Side-chain replacements in a minibinder against an SCP2 domain-containing protein

The binder covers a patch of a eumetazoan SCP2 domain-containing protein where helices meet strands and their connecting loops. The surface mixes phenylalanine, methionine and isoleucine with polar glutamine, threonine and lysine.

Target sequence: MSLQSDAVFQKIIDGLKDNEAKAKSVNGVFLYKITKGGKVAKEWTLDCKNAKAYEGPAQGVKVDTTLTVADEDMVDIALGKLNPQAAFMKGKLKIAGNIMLTQKLAPLLKTDAKL

Starting minibinder, 94 residues: SRYYSKAEGAADVELNADNELYLVAYDPNTGEYEVYKFIAPLSDDYEYGIEDLERISFDDLSEDLRDAIREAARVLAEEEGGDENVLFFFLVEN

The predicted pose of the binder on its target:
Amino acid sequence: MSLQSDAVFQKIIDGLKDNEAKAKSVNGVFLYKITKGGKVAKEWTLDCKNAKAYEGPAQGVKVDTTLTVADEDMVDIALGKLNPQAAFMKGKLKIAGNIMLTQKLAPLLKTDAKL
Amino acid sequence: SRYYSKAEGAADVELNADNELYLVAYDPNTGEYEVYKFIAPLSDDYEYGIEDLERISFDDLSEDLRDAIREAARVLAEEEGGDENVLFFFLVEN
């Protein structure tokens, strides 16, 4: 299934490769559950411990933090139109696991404001 | 009690029932804080949403917590390079 946020995650994949040391300093594994119409349509794994991201569930690593967000809201976050913590406060983002790690991830996502 | 934020190594803190977790919004243009306390169990298996937050007045917080919040906001504002947008951060109390 093709989603608008697919382009966001492709930029994240490229950005992790370009910023390997910064990505590894986050020292966490993130699972994004992207929803459409209230149902999970796609999952992405951001394995910052190994500076790589890919579609689907985590492979060979334990997920530290799971983020559930609608496709269009994920795009707004990537464009800098919506702060992730603000999204959480507006009920647009649900977070499971180590919620504190999301603050270390944010600088990696902000550098990708242009899609 | 120790307070941890993004700048103080908060990402390495494992959350459990002995902790309190806060989400803070700070507006550098007004100097005002919005503080929300997590009222659900802090665990790796729990999915947090807005329903797990309780709004608390900044002025009702202990002096130590207010000072920790101000310091976290100051550090984050320096990292953002003087950005005028509302700042958001988590803070953990042990």
């Amino acid at each position: 299934m093709s989603l608008q946020s697919d382009a966001v995650f492709q930029k994240i994949i490229d950005g992790l490769k370009d910023n390997e040391a910064k990505a590894k300093s986050v020292n966490g594994v993130f699972l994004y559950k992207i929803t459409k119409g209230g149902k999970v349509a796609k999952e992405w794994t951001l394995d910052c411990k190994n500076a790589k991201a890919y579609e689907g569930p985590a492979q060979g690593v334990k997920v530290d933090t799971t983020l559930t967000v609608a496709d269009e809201d994920m795009v707004d976050i990537a464009l800098g139109k919506l702060n992730p913590q603000a999204a959480f406060m507006k009920g647009k983002l649900k977070i499971a696991g180590n919620i504190m790690l999301t603050q270390k991830l944010a600088p990696l996502l902000k550098t990708d404001a242009k899609l | 009690s120790r307070y941890y934020s993004k700048a103080e190594g908060a990402a390495d803190v494992e959350l459990n029932a002995d902790n309190e977790l806060y989400l803070v919004a700070y507006d550098p243009n007004t100097g005002e804080y919005e503080v929300y306390k997590f009222i659900a169990p802090l665990s790796d298996d729990y999915e947090y949403g807005i329903e797990d937050l309780e709004r608390i007045s900044f002025d009702d917080l202990s002096e130590d917590l207010r000072d920790a919040i101000r310091e976290a906001a100051r550090v984050l504002a320096e990292e953002e390079g003087g950005d005028e947008n509302v700042l958001f951060f988590f803070l953990v109390e042990n």

All structures here are predicted, and every change in binding is a computational estimate rather than a measurement. Each variant makes replacements in the template, the best binder so far, and is compared with it.

The first variant, Y46W/G49M, alters a binder loop. Y46 lightly brushes target I95, A96 and G97, and G49 grazes target F88 and K94. The pair is predicted to bind far worse. No reliable complex emerges, so contacts cannot explain the result, though the loop may lack room for larger residues.

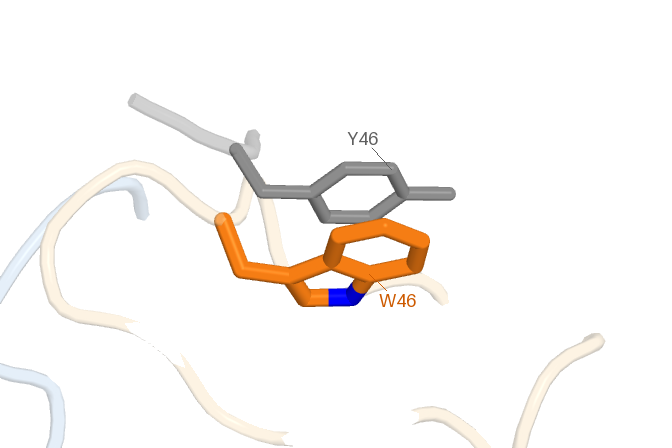
Y46W is shown with the old side chain gray and the new one orange; target residues, blue in close-ups, are too distant to appear here. Throughout, dashed lines are the polar contacts of just the one model drawn; some don't hold up in repeat predictions, and the text doesn't count them.

In D44P/F90H, loop residue D44 only skims target K62, A96 and G97. F90, on the binder's fifth strand, rests against target I99, M100 and Q103, with a backbone hydrogen bond to Q103. The calculation favors this variant, which becomes the template. P44 makes a backbone-to-backbone hydrogen bond with target G97, while H90 has no lasting contact. Proline may steady the loop, but neither replacement is tested alone.

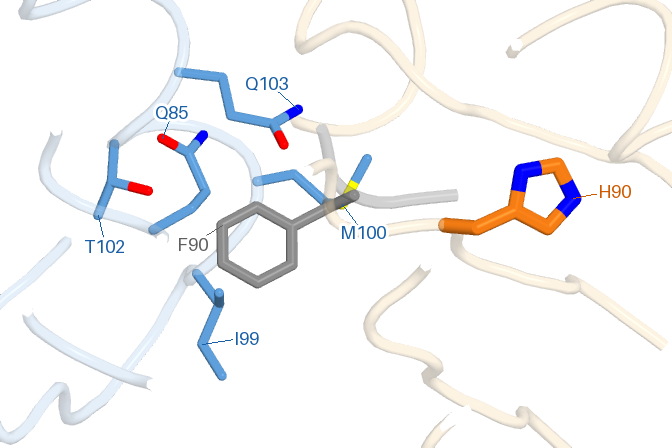
F90H is shown with target Q85, I99, M100, T102 and Q103.

L87F/F89D changes the fifth strand, where L87 touches target Q85, A86 and M89. Binder F89 nestles among target Q85, F88, I95, I99 and Q103, its backbone hydrogen bonding to Q103. The variant is strongly disfavored by the calculation. The binder shifts, with F87 against target Q85 and Q103 and D89 against target M100, and binder S5, A7 and A10 lose contacts. A carboxylate probably suits the ring's largely nonpolar site poorly.

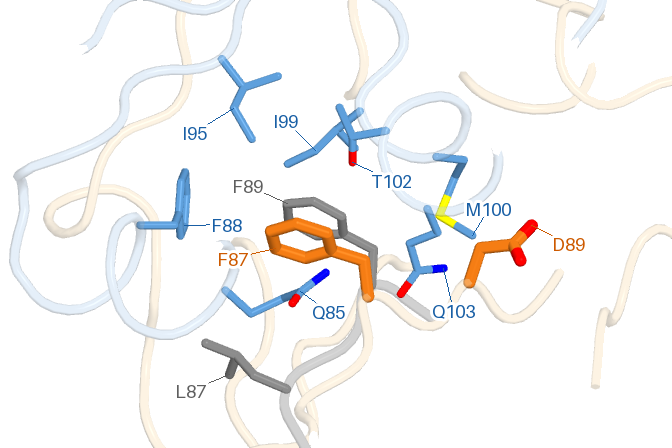
L87F/F89D is shown near target Q85, F88, M100 and Q103, with the old binder laid onto the new pose.

F38Y/F89Q replaces that same ring along with F38, which reaches from the third strand to target F88 and I99. This design is predicted to bind much worse. Y38 keeps those partners, but Q89 finds no steady hold and the binder again moves. Glutamine is neutral, which suggests that losing the ring matters even without adding charge.

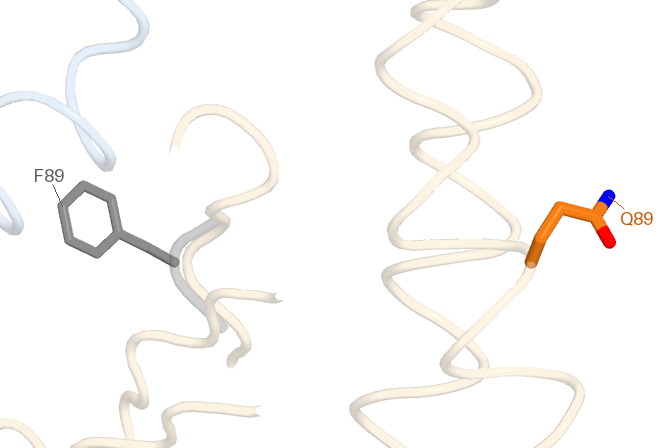
F89Q is shown with the old binder laid onto the new pose and no target residue close enough to draw.

L23I/H90W involves second-strand L23, which lies against target Q85 and M89, and the unengaged H90. The calculation disfavors it. I23 meets target F88 and M89, while W90 spreads over target Q85, F88, I95, I99, M100 and Q103 and hydrogen bonds to T102. Binder L87 loses target Q85 and A86, although other contacts form. Tryptophan may compete for the site binder F89 uses, so an extensively packed residue need not improve the whole interface.

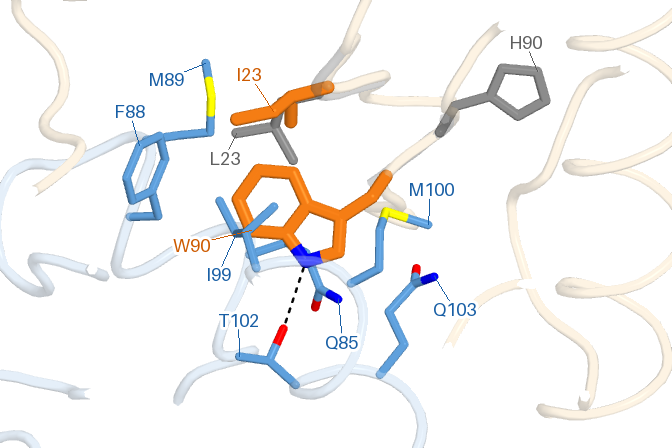
L23I/H90W is shown near target F88, M89, I99 and T102, with the old binder laid onto the new pose.

A11S/E47W changes two loops. The A11 backbone hydrogen bonds to target N98, and E47 hydrogen bonds to target T68 while lying along K94 and A96. The variant is predicted to bind worse. S11 keeps its bond and adds target L101. W47 covers target T66, T68, K94, I95 and A96 without the hydrogen bond, and the broader packing may not repay that loss.

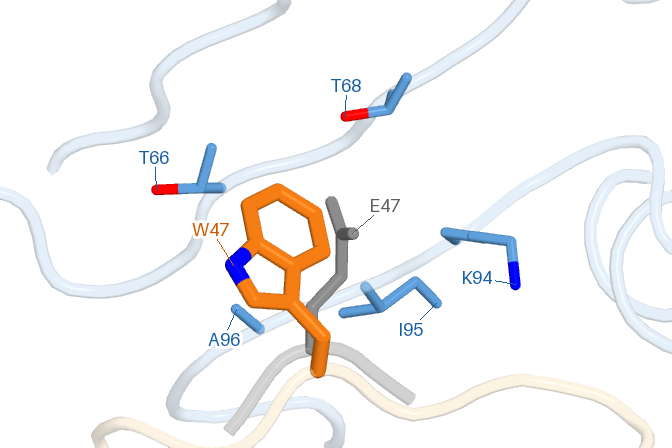
E47W is shown with target T66, T68, K94, I95 and A96.

Y46T/F89R pairs Y46, at the fringe of target I95 to G97, with F89, seated by target F88, I95 and I99. It is heavily disfavored by the calculation. The binder cannot be placed with confidence, but charged arginine is a plausible mismatch for that hydrophobic site.

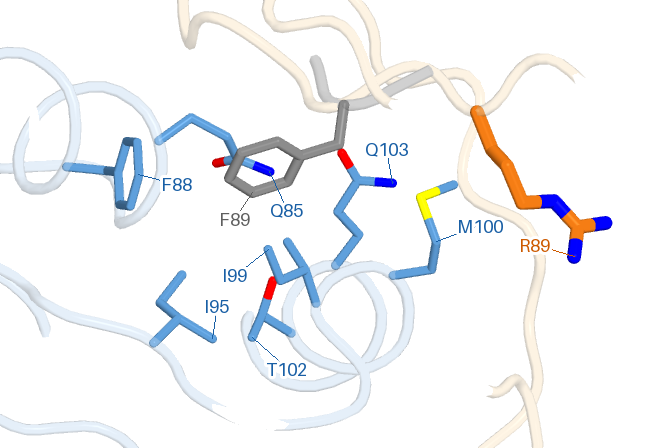
F89R, laid onto the earlier design's pose, is shown near target F88, I95, I99 and Q103.

In Y36E/I50L, third-strand Y36 leans on target M89, and loop residue I50 on target M89 and G91. The result is predicted to bind worse. L50 retains both partners, whereas E36 has none, so reduced cover for the methionine is the likelier cause.

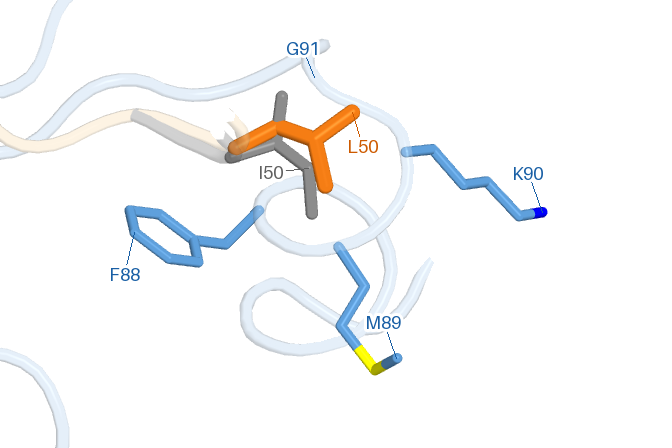
I50L is shown with target F88, M89, K90 and G91.

S5I/L23Q alters loop residue S5, whose backbone hydrogen bonds to target Q103, and L23, beside target Q85 and M89. The calculation strongly disfavors the pair. I5 loses the bond and merely grazes target M100, Q23 sits against target F88 and M89, and binder A11 loses its bond to target N98. Binder H90 gains a bond to target Q103, but the lost bonds and an amide against nonpolar groups probably outweigh it.

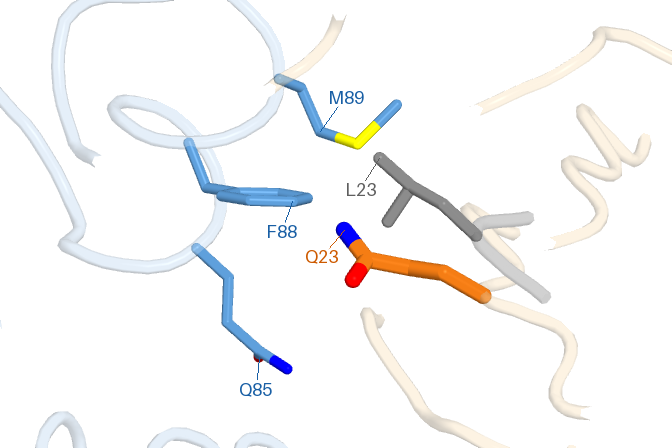
L23Q is shown with target Q85, F88 and M89.

E8D/L87I changes loop residue E8, just within reach of target K104, and L87, against target Q85, A86 and M89. This variant is predicted to bind better and is carried forward as the template. D8 has no steady contact, I87 keeps the leucine's partners, and binder A25 now meets target M89. Isoleucine's branching near the backbone suits strands and may refine the fit, though its contribution is not isolated.

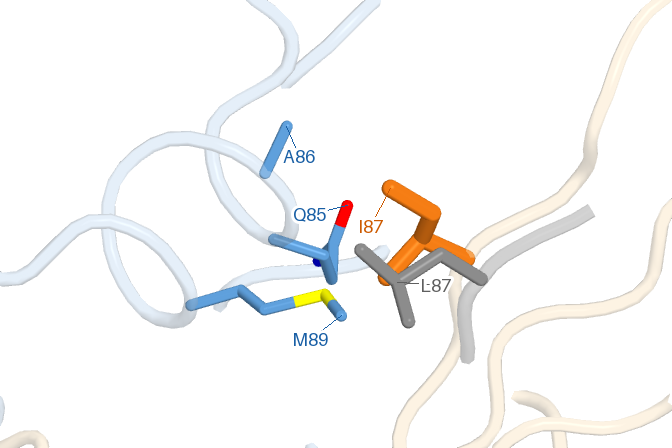
L87I is shown with target Q85, A86 and M89.

G49S/I87F replaces the glycine skimming target F88 and K94 and the isoleucine on target Q85, A86 and M89. It is predicted to bind far worse. S49 only brushes target F88, F87 only brushes target Q85 and Q103, and binder S5, A7 and A10 lose earlier contacts as others form. Both variants with F87 lose its contact with target A86 and M89, suggesting that the ring fits poorly.

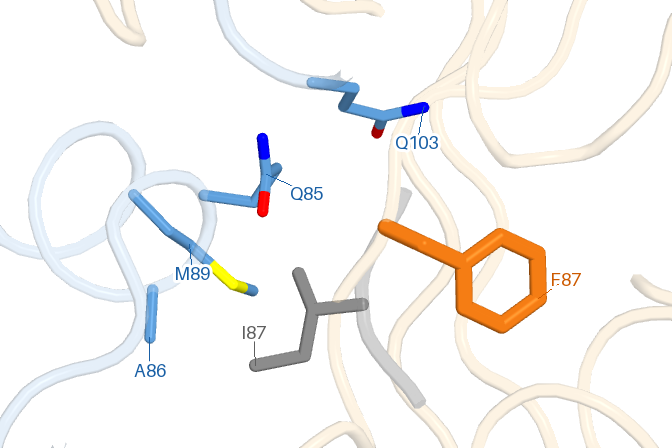
I87F is shown with target Q85, A86, M89 and Q103.

L23R/L53D concerns L23, now against target F88 and M89, and fourth-strand L53, also against target F88. The calculation disfavors it by a wide margin. No dependable binding arrangement is found, plausibly because burying charges on this nonpolar surface strips them of water without compensation.

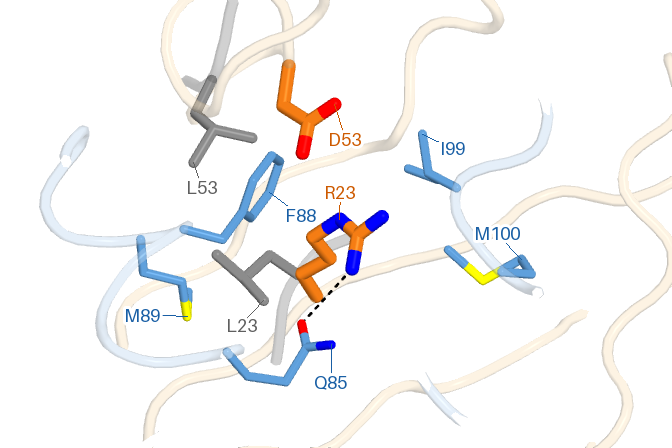
L23R/L53D is shown with target Q85, F88, M89, I99 and M100.

In E34Q/E47F, third-strand E34 scarcely reaches target M89, while E47 bonds to target T68 beside K94 and A96. The design is predicted to bind much worse. The binder repositions, leaving Q34 without a partner and F47 against target P84 and Q85, and binder A11 loses its bond to target N98. Glutamate at position 47 may help hold the loop on the target's strands.

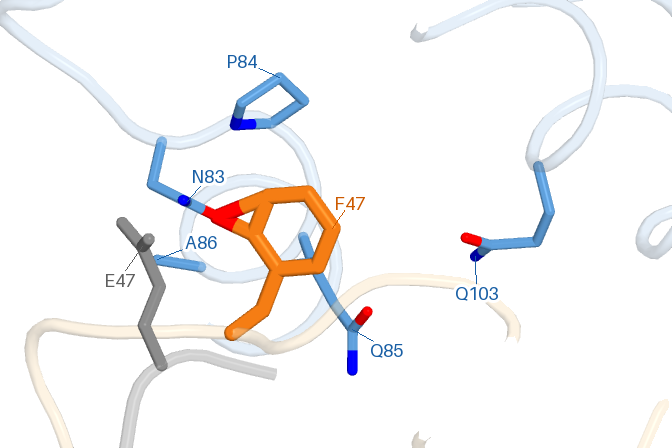
E47F is shown near target P84 and Q85, with the old binder laid onto the new pose.

E47D/I87V shortens both the glutamate bonded to target T68 and the isoleucine spanning target Q85, A86 and M89. It is disfavored by the calculation. D47 keeps only target A86's distant counterpart on the strands, A96, and V87 no longer reaches target M89. The backbone bond with target G97 passes from binder P44 to Y46. Reach appears to matter at one or both positions, despite a salt bridge gained between binder E80 and target K110.

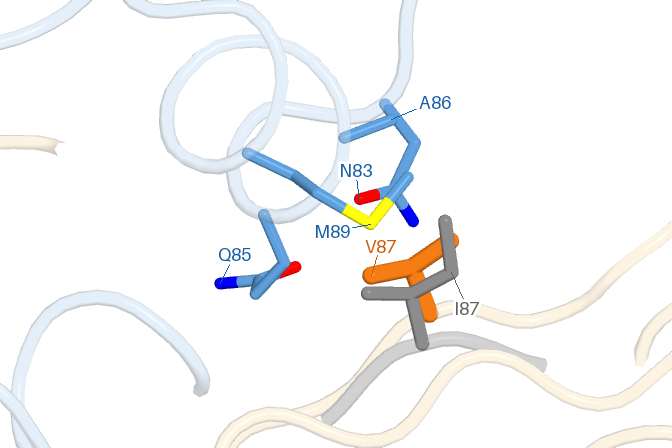
I87V is shown with target N83, Q85, A86 and M89.

L15E/L53Y changes loop residue L15, at the edge of target G97 and I99, and L53, on target F88. The pair is predicted to bind far worse. E15 has no stable contact. Y53 touches target F88 and M89 and hydrogen bonds to the M89 backbone, but binder I87 loses that methionine. Crowding by tyrosine or the new charge near target I99 could be responsible.

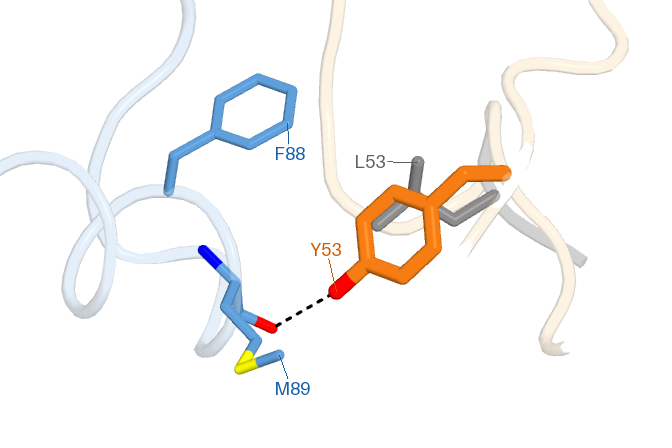
L53Y is shown with target F88 and M89.

E51D/H90F replaces loop residue E51, salt-bridged to target K94, and H90, which lacks a steady partner. Favored by the calculation, it becomes the template. D51 gives up the salt bridge and F90 only grazes target M100. Elsewhere, binder E34 gains target M89, binder Y48 gains target I99, and binder E47 loses target A96. The replaced residues' own contacts do not explain the improvement.

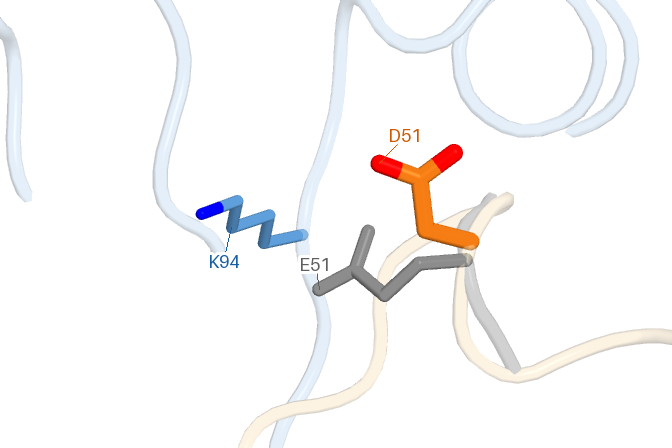
E51D is shown with target K94.

L23I/A25W alters the second strand, where L23 touches target F88 and M89 and A25 touches target M89. The calculation strongly disfavors it. I23 keeps its partners, but W25 has none, and binder E34 and I87 both lose target M89. Tryptophan is probably too large for the close packing around this methionine.

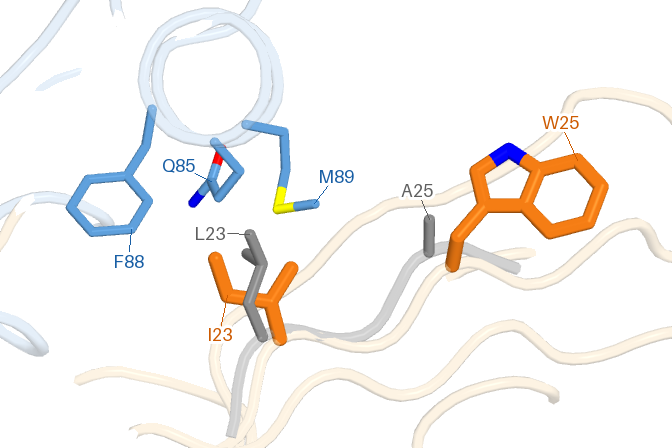
L23I/A25W is shown with target Q85, F88 and M89.

The best design overall carries E8D/D44P/E51D/L87I, with position 90 back to phenylalanine. It is predicted to bind far better than the start, and its modelled interface is confident.

Final sequence: SRYYSKADGAADVELNADNELYLVAYDPNTGEYEVYKFIAPLSPDYEYGIDDLERISFDDLSEDLRDAIREAARVLAEEEGGDENVIFFFLVEN

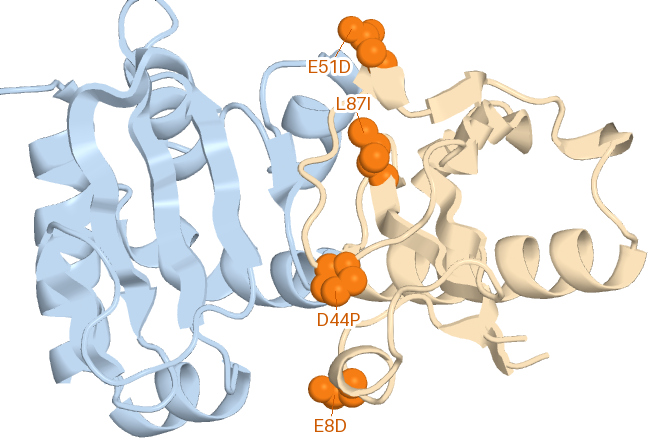
The final complex shows the target in pale blue and the binder in pale orange, with side chains that differ from the start as orange spheres.

The predictions favor closely fitted nonpolar cover for target F88, M89, I95 and I99, although paired replacements make each position's preference an inference. On the binder, that means phenylalanine at 89, isoleucine at 87, leucines at 23 and 53, aromatic rings at 36, 38 and 48, and a small residue at 25. Around this core, the favored design has backbone hydrogen bonds from binder S5, A11, P44 and Y48 to target Q103, N98, G97 and I95, respectively. Glutamate at binder position 47 supplies the reach to bond with target T68. Binder D8 ends in a salt bridge with target K104, whereas the one from position 51 to target K94 appears dispensable. The predictions argue against charged or amide side chains in the core, shorter ones at binder positions 47 and 87, and added bulk at 25, 53, 87 or in the loop from 46 to 49.